The target is an acyl carrier protein from Streptomyces syringium: MSGVYDAVFGVLTGTLAVPAAEVGPQRDLDALHLDSLARAELALTLKELLGVPCSDHDVPATATVGGLAALLDARLADRTRAPGGEAP

The starting binder is a nanobody, numbered sequentially along its chain: EVQLLESGGGLVQPGGSLRLSCAASGRTFLISATGWFRQAPGKGREFVATINRFDGRTYYGDSVKGRFTISRDNSKNTAYLQMNSLRAEDTAVYYCAARSSQEGSVYDPSGYAYWGQGTQVTVSS

A model of the two together, with the target as the first chain:
Amino acid sequence: MSGVYDAVFGVLTGTLAVPAAEVGPQRDLDALHLDSLARAELALTLKELLGVPCSDHDVPATATVGGLAALLDARLADRTRAPGGEAP
Amino acid sequence: EVQLLESGGGLVQPGGSLRLSCAASGRTFLISATGWFRQAPGKGREFVATINRFDGRTYYGDSVKGRFTISRDNSKNTAYLQMNSLRAEDTAVYYCAARSSQEGSVYDPSGYAYWGQGTQVTVSS
């Protein structure tokens, strides 16, 4: 199971208080009643948690939960080629 | 918030093994990495090991490399520390700790937002 999807799910249901029954991979953020402020909070929280780029532009009302998770998964994989991780 | 519960500590002879567990509960979606610190009497907290939740990267303190192995089971929200070839100097209270951000040093306790109560490990003849 993708840890990124679980993180997106947890932020939606835990931080943003979206009912868990409403969240699924095909559900868009508009259908979850997330206004632009809530979507910005989602993006910021995921950016900090995952350590990858994530901004307002990544969380439009038309984005699906699964699509967002896939985007962030891809950025997490790409991060492993870039400098920036803590070294001993 | 996040609660961390350590188990598996105890008394062991030099050269022996123990396996510590750290079970996370509560808002576990906040966790980016889980690790272990230890504190012997009269000493500061020493970094032991950390594992990243998302990419599985592991980090070890110099004093435990090659003897300790950290692992995770994300489906159980549990991290494990397998401690082999134990020595008297490994005697300490072992604390599970968790981070909610990828920034900063994994070696610095100040980067860990959540802490367990600790479990005693004693290595003695």

All structures and outcomes below were computed, and none has been tested in the lab.

## Trial 1

F54→L + S105→R gave a much poorer predicted binder than the starting design. In CDR2, F54 had rested against the target's G3, V4, A7, L49, L50 and L76, while S105 in CDR3 had no consistent partner. The variant could not be placed reliably, perhaps because leucine covers that hydrophobic patch less well than an aromatic ring.

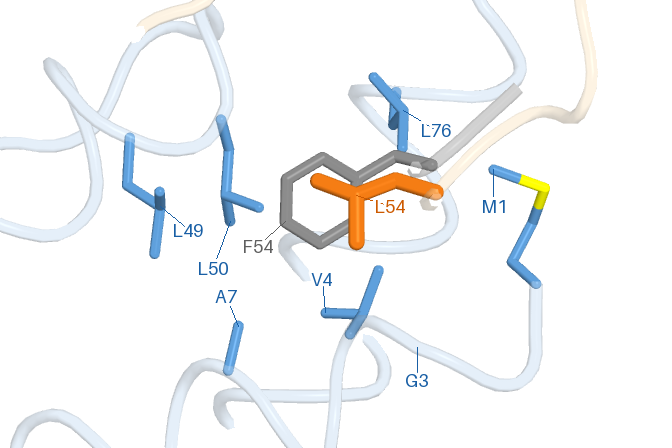
F54→L beside target G3, V4, A7, L49, L50 and L76, with the old side chain gray, the new one orange and the target's residues blue. Dashes in these pictures mark polar contacts in a single prediction; the description keeps to bonds found in a majority of the models.

## Trial 2

I31→A + N52→L was predicted to be severely damaging. I31 in CDR1 had only grazed target L49, and N52 in CDR2 target R79, yet the binding mode became uncertain. Such light contacts do not explain this; either residue might help shape its loop.

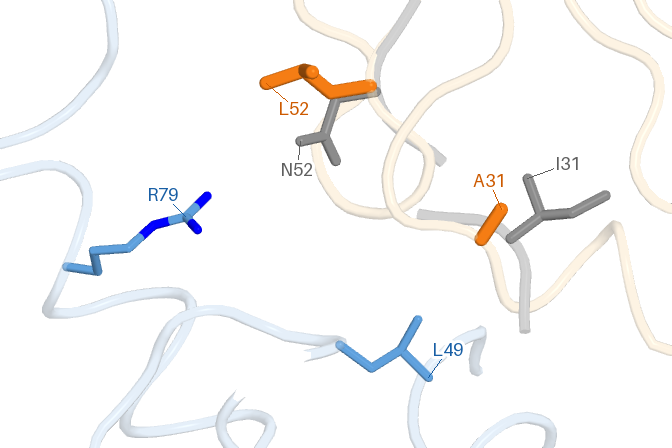
I31→A + N52→L laid onto the earlier pose, near target L49 and R79.

## Trial 3

With F29→L + F54→D, the modelled interaction got far weaker, and no dependable pose emerged. F29 in CDR1 had lain across the target's helical G10, V11 and G14. Glycines leave a flat surface that suits a ring, and aspartate is costly to bury among leucines, so both mutations may have hurt.

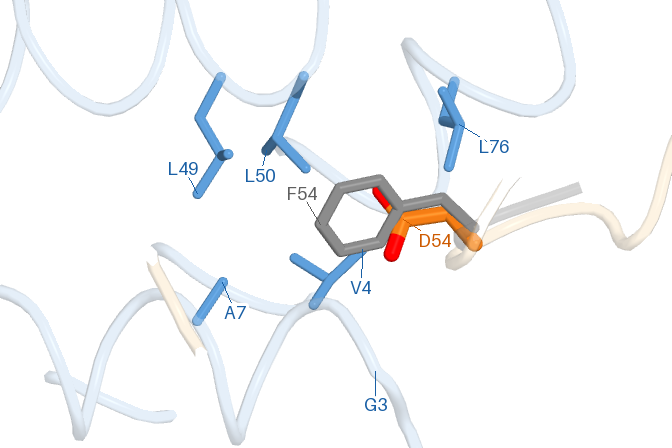
F54→D laid onto the earlier pose, among target G3, V4, A7, L49, L50 and L76.

## Trial 4

D55→N + Q102→Y was expected to be a weaker binder. D55 in CDR2 had formed a salt bridge with target R79, whereas neutral asparagine held no lasting contact. In CDR3, Y102 kept glutamine's backbone hydrogen bond to target E48 and its contacts with L50 and G51. It lost the bond to the target's L49 backbone but reached R81, A82, P83 and the G84 backbone. The missing salt bridge seems the likelier cause.

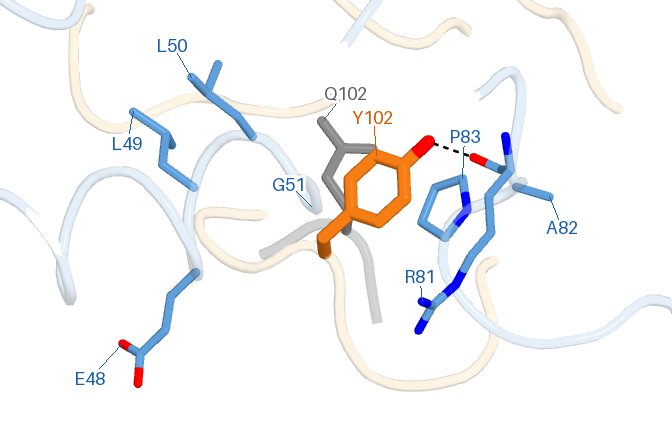
Q102→Y with target E48, L49, L50, G51, R81, A82 and P83.

## Trial 5

R27→L + G104→P made a far poorer predicted binder, with no trustworthy placement. R27 in CDR1 had hydrogen-bonded to target T15 and the G14 backbone, which a leucine side chain cannot do. G104 had no regular contact, but proline may have constrained CDR3.

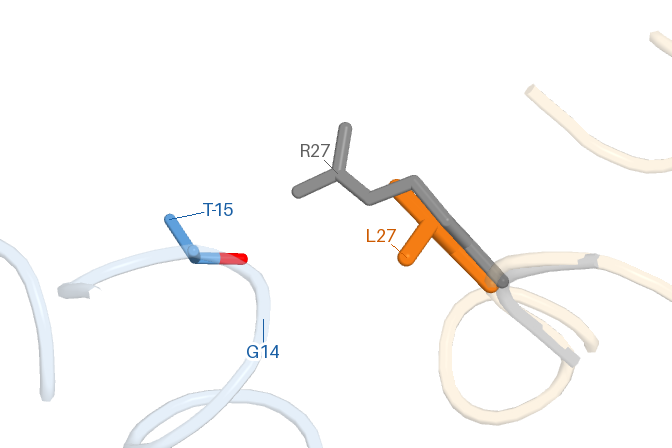
R27→L laid onto the earlier pose, beside target G14 and T15.

## Trial 6

F54→E + S105→T was predicted to be highly damaging, and the pose was again unresolved. Threonine was a modest change at a position without a fixed partner. That points toward glutamate, which replaced the ring on the target's hydrophobic patch with a charge.

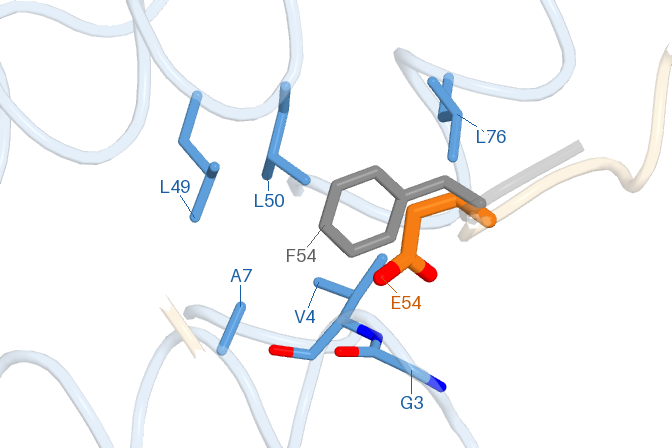
F54→E laid onto the earlier pose, facing target G3, V4, A7, L49, L50 and L76.

## Trial 7

S101→Q + G104→Y was predicted to be tolerated, with no real gain. Q101 brushed target E48 as serine had, and Y104 just reached target G84. The binder's Q102 traded its backbone bond with target E48 for hydrogen bonds to R79 and the L50 backbone, possibly an even exchange. The starting sequence remained the working design.

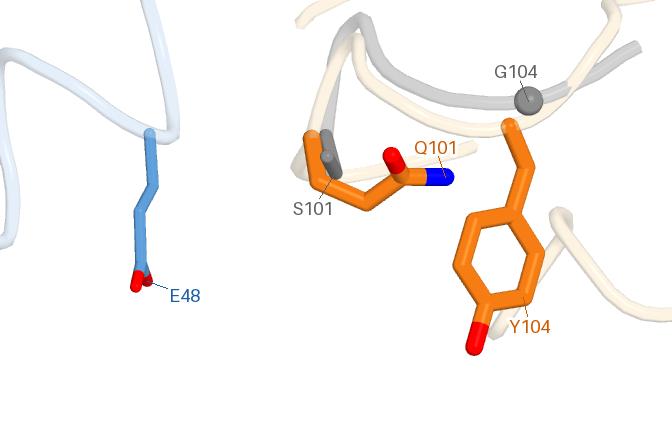
S101→Q + G104→Y with target E48.

## Trial 8

The modelled interaction weakened with L30→D + Y107→R. In CDR3, Y107 had skimmed the target's E86, A87 and P88; arginine leaned on P88 and hydrogen-bonded to its backbone. In CDR1, D30 stayed marginally in touch with target L49, but the binder's R27 lost its bond to target G14. A charge beside that leucine may have unsettled CDR1.

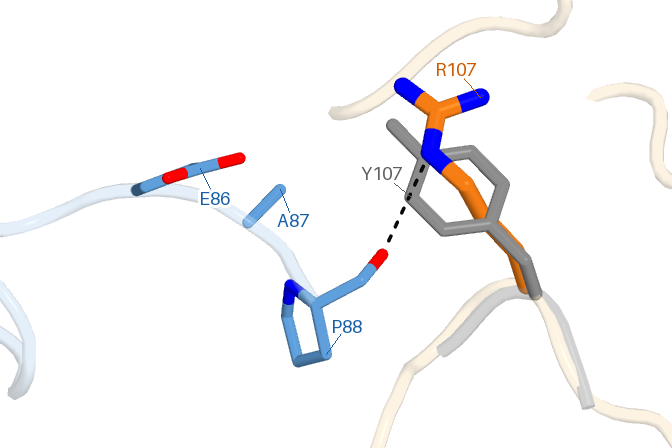
Y107→R near target E86, A87 and P88.

## Trial 9

L30→S + S105→M left predicted binding essentially unchanged and was not kept. Serine retained leucine's faint contact with target L49, and methionine added only a glancing one with target G85. A large hydrophobic side chain therefore seemed unnecessary at binder position 30.

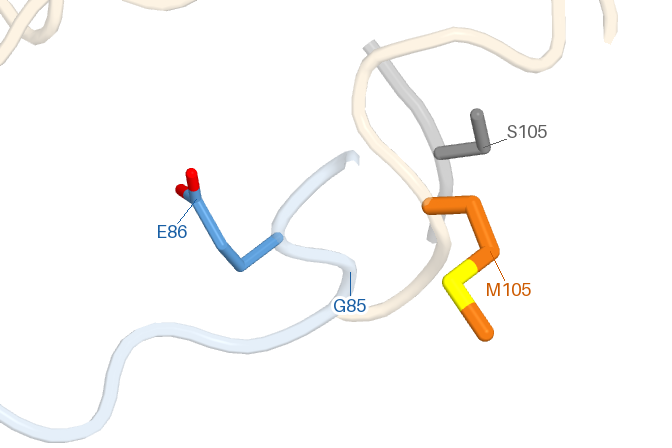
S105→M near target G85 and E86.

## Trial 10

S101→V + S105→N was a better predicted binder and became the working design. V101 touched target E48 as lightly as serine had, and N105 still had no consistent partner. These contacts do not account for the gain, though either mutation might favor a useful CDR3 shape.

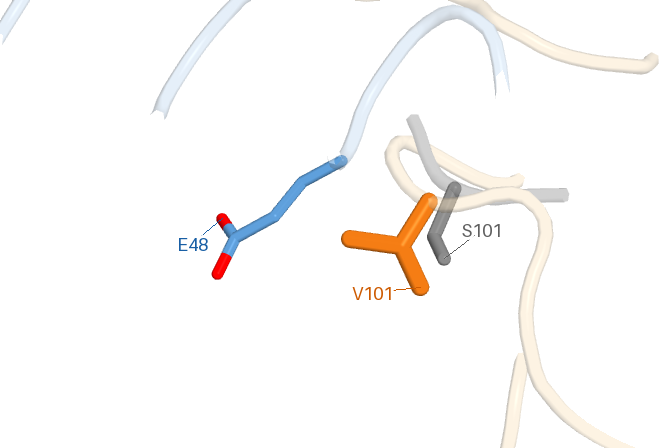
S101→V beside target E48.

## Trial 11

F29→L + D55→T was expected to bind far more weakly than the new working design, and its position on the target was uncertain. The pair removed both the ring over target G10, V11 and G14 and the aspartate that paired with target R79 and lay against T80. Either loss could have mattered.

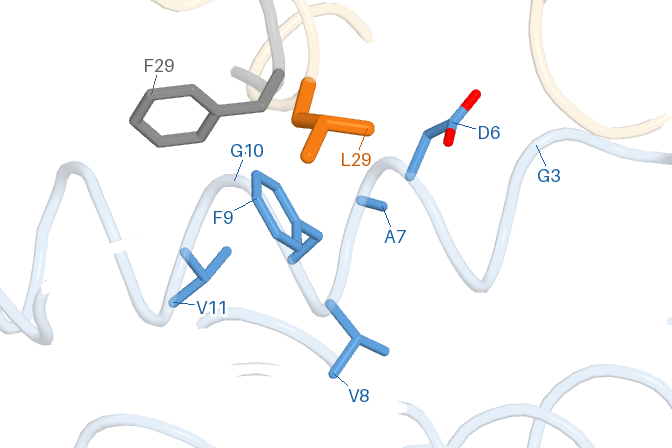
F29→L laid onto the earlier pose, near target A7, G10 and V11.

## Trial 12

F29→Y + S100→R was predicted to be advantageous and was carried forward. Tyrosine preserved the ring's contacts with target G10, V11 and G14 and added hydrogen bonds to T15 and its backbone. R100 in CDR3, like serine, only grazed target E48 and L49. The new bonds are a plausible explanation, but the pose also shifted and neither mutation was tested alone.

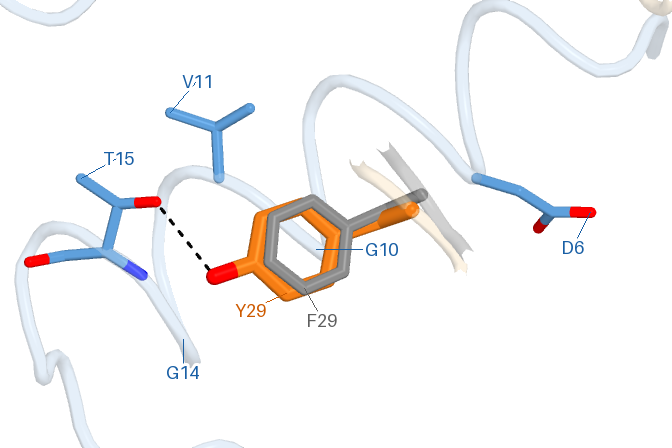
F29→Y with target D6, G10, V11, G14 and T15.

## Trial 13

E103→P + G104→S yielded a poorer predicted binder. Proline removed a like-charge approach between the binder's E103 and target E86, and serine came into slight contact with target E86 and A87. Relieving repulsion should help, so the contacts leave this result unexplained. Reduced CDR3 flexibility is one possibility.

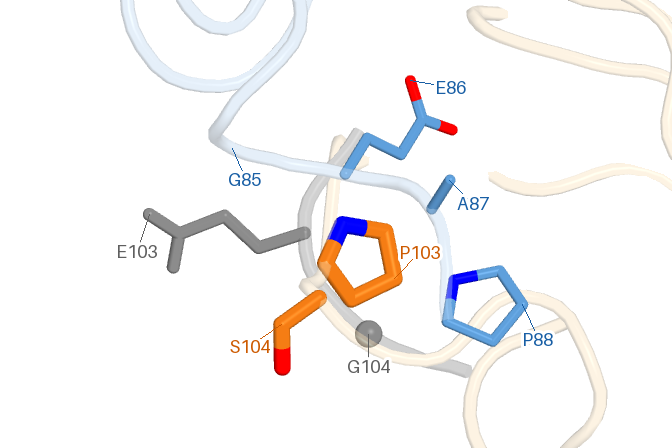
E103→P + G104→S near target G85, E86, A87 and P88.

## Trial 14

L30→R + D55→S sharply weakened the modelled interaction. Serine sat against target T80 but could not replace the salt bridge to R79. R30 kept leucine's light contact with target L49 and lost the one with T15. The result fitted a need for negative charge at binder position 55, although arginine may have contributed.

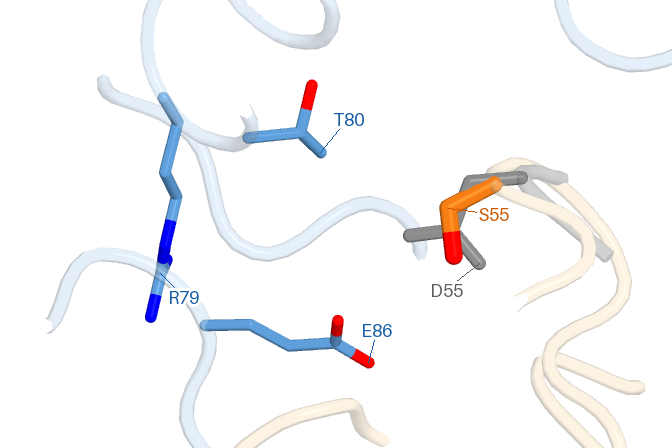
D55→S with target R79, T80 and E86.

## Trial 15

L30→R + I31→F was expected to be a much weaker binder. Both CDR1 positions kept their marginal contacts, R30 with target T15 and L49 and F31 with L49, but the binder's Y29 lost a hydrogen bond to target T15. The added bulk or charge may have disturbed the neighboring tyrosine.

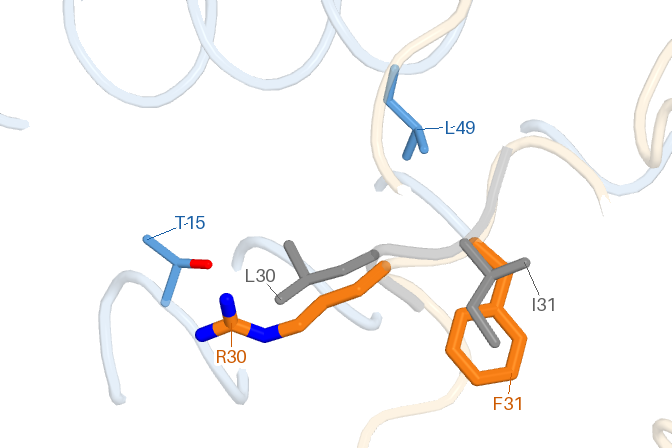
L30→R + I31→F beside target T15 and L49.

## Trial 16

Y29→K + L30→N was predicted to be very damaging and left the binding mode undefined. L30 had made only light contacts, and serine had been tolerated there, so suspicion falls on lysine. Its flexible, charged chain seems a poor substitute for a ring lying over target G10, V11 and G14 and bonding to T15.

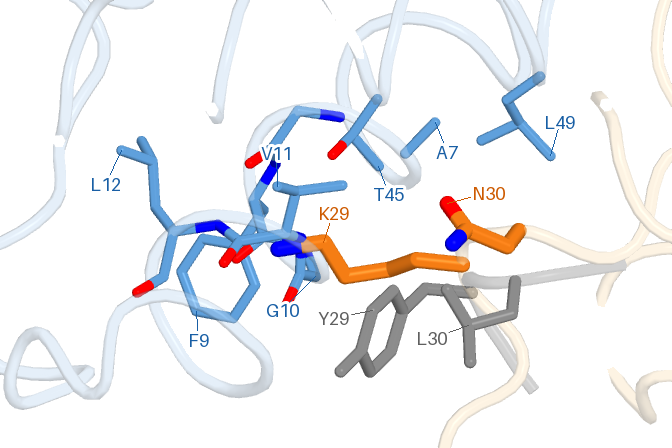
Y29→K + L30→N laid onto the earlier pose, near target G10, V11, L12, T45 and L49.

## Trial 17

I31→T + F54→L produced a far poorer predicted binder that could not be positioned with confidence. I31 had only brushed target L49, while F54 had covered the patch around it. Leucine at 54 had now fared badly with different partner mutations, suggesting that hydrophobicity alone was not enough. Every change to I31 had also accompanied a large drop.

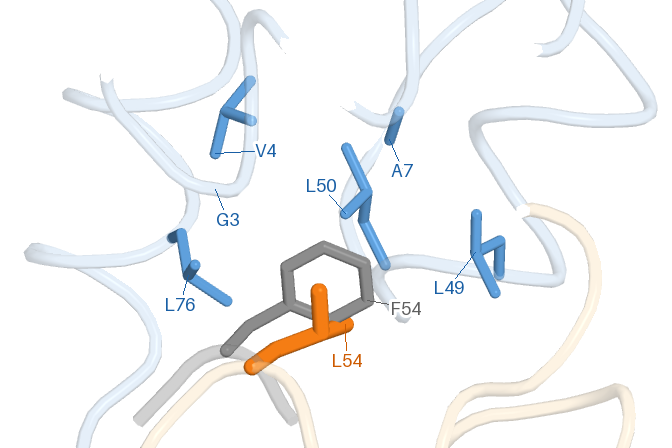
F54→L among target G3, V4, A7, L49, L50 and L76.

## Trial 18

The modelled interaction became much weaker with Y29→S + E103→W, and no credible pose remained. Serine has a hydroxyl but probably lacks the reach and surface to span target G10, V11, G14 and T15. Tryptophan removed the like charge near target E86, though its bulk may have carried its own cost.

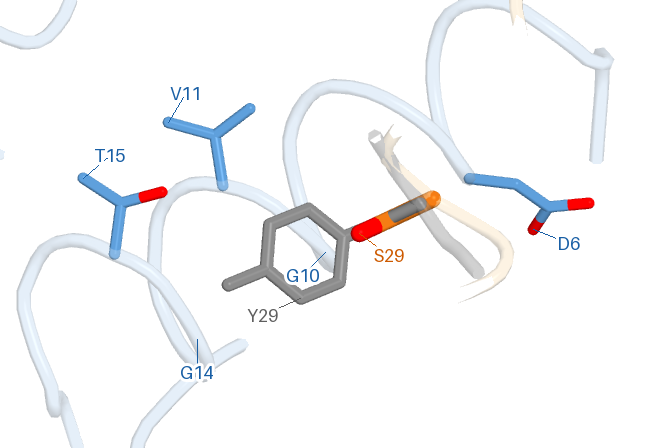
Y29→S with target D6, G10, V11, G14 and T15.

## Trial 19

R53→K + Q102→Y was expected to be a stronger binder and became the working design. In CDR2, arginine's faint contacts with target G3, D6 and A7 gave way to a faint one with S2. Y102 kept the backbone bond to target E48 and the contacts with L50 and G51, and exchanged glutamine's interactions with L49 for contact with R79. The binder's S32 gained a hydrogen bond to the target's L49 backbone, while its F54 lost touch with target V4. The same tyrosine had been part of a setback in trial 4, which suggests D55→N was responsible there, though the backgrounds differed.

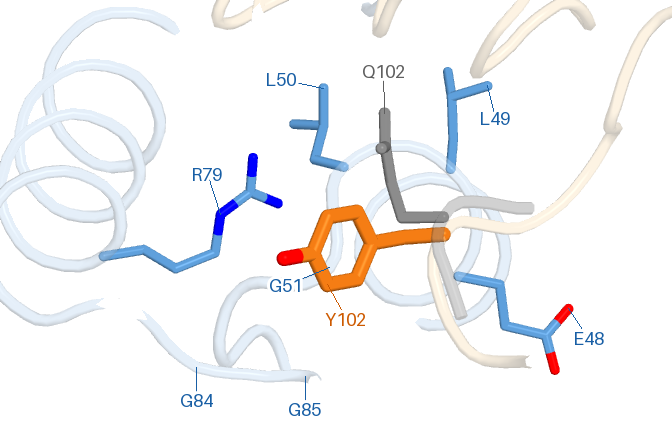
Q102→Y with target E48, L49, L50, G51, R79, G84 and G85.

## What the predictions favor

The best design combined F29→Y + R53→K + S100→R + S101→V + Q102→Y + S105→N. It was a far better predicted binder than the start, with a confidently modelled interface: EVQLLESGGGLVQPGGSLRLSCAASGRTYLISATGWFRQAPGKGREFVATINKFDGRTYYGDSVKGRFTISRDNSKNTAYLQMNSLRAEDTAVYYCAARRVYEGNVYDPSGYAYWGQGTQVTVSS

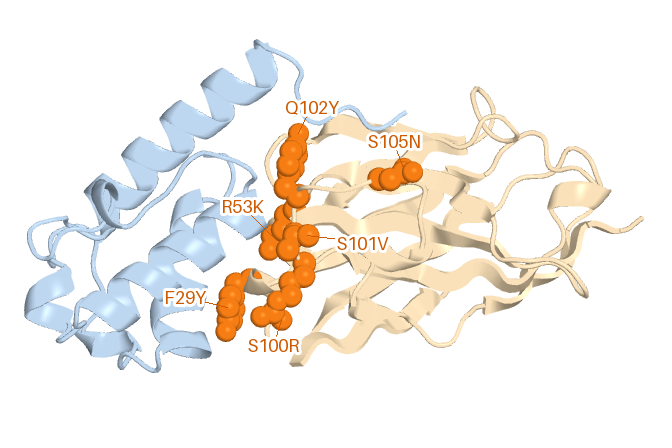
The final complex, with the target pale blue, the binder pale orange and the side chains that differ from the start as orange spheres.

Mutations always came in pairs, so individual preferences are inferences. The predictions favor aromatic rings at two binder positions: phenylalanine at 54, over target G3, A7, L49, L50 and L76, and tyrosine at 29, over target G10, V11 and G14 with hydrogen bonds to T15. They also favor aspartate at 55, pairing with target R79.

Around these, the binder's R27 and S32 hydrogen-bonded to the backbones of target G14 and L49, respectively. Its V101 lay against target E48 and its Y59 against target A87. Position 102 contributed a backbone bond to target E48, with room for tyrosine against L50, G51 and R79.

The changes to avoid in the binder are non-aromatic residues at 29 or 54 and neutral ones at 55. Charge at 30, proline at 103 or 104, and replacing R27, I31 or N52 also accompanied weaker predicted binding, although their own share of the cost was less clear.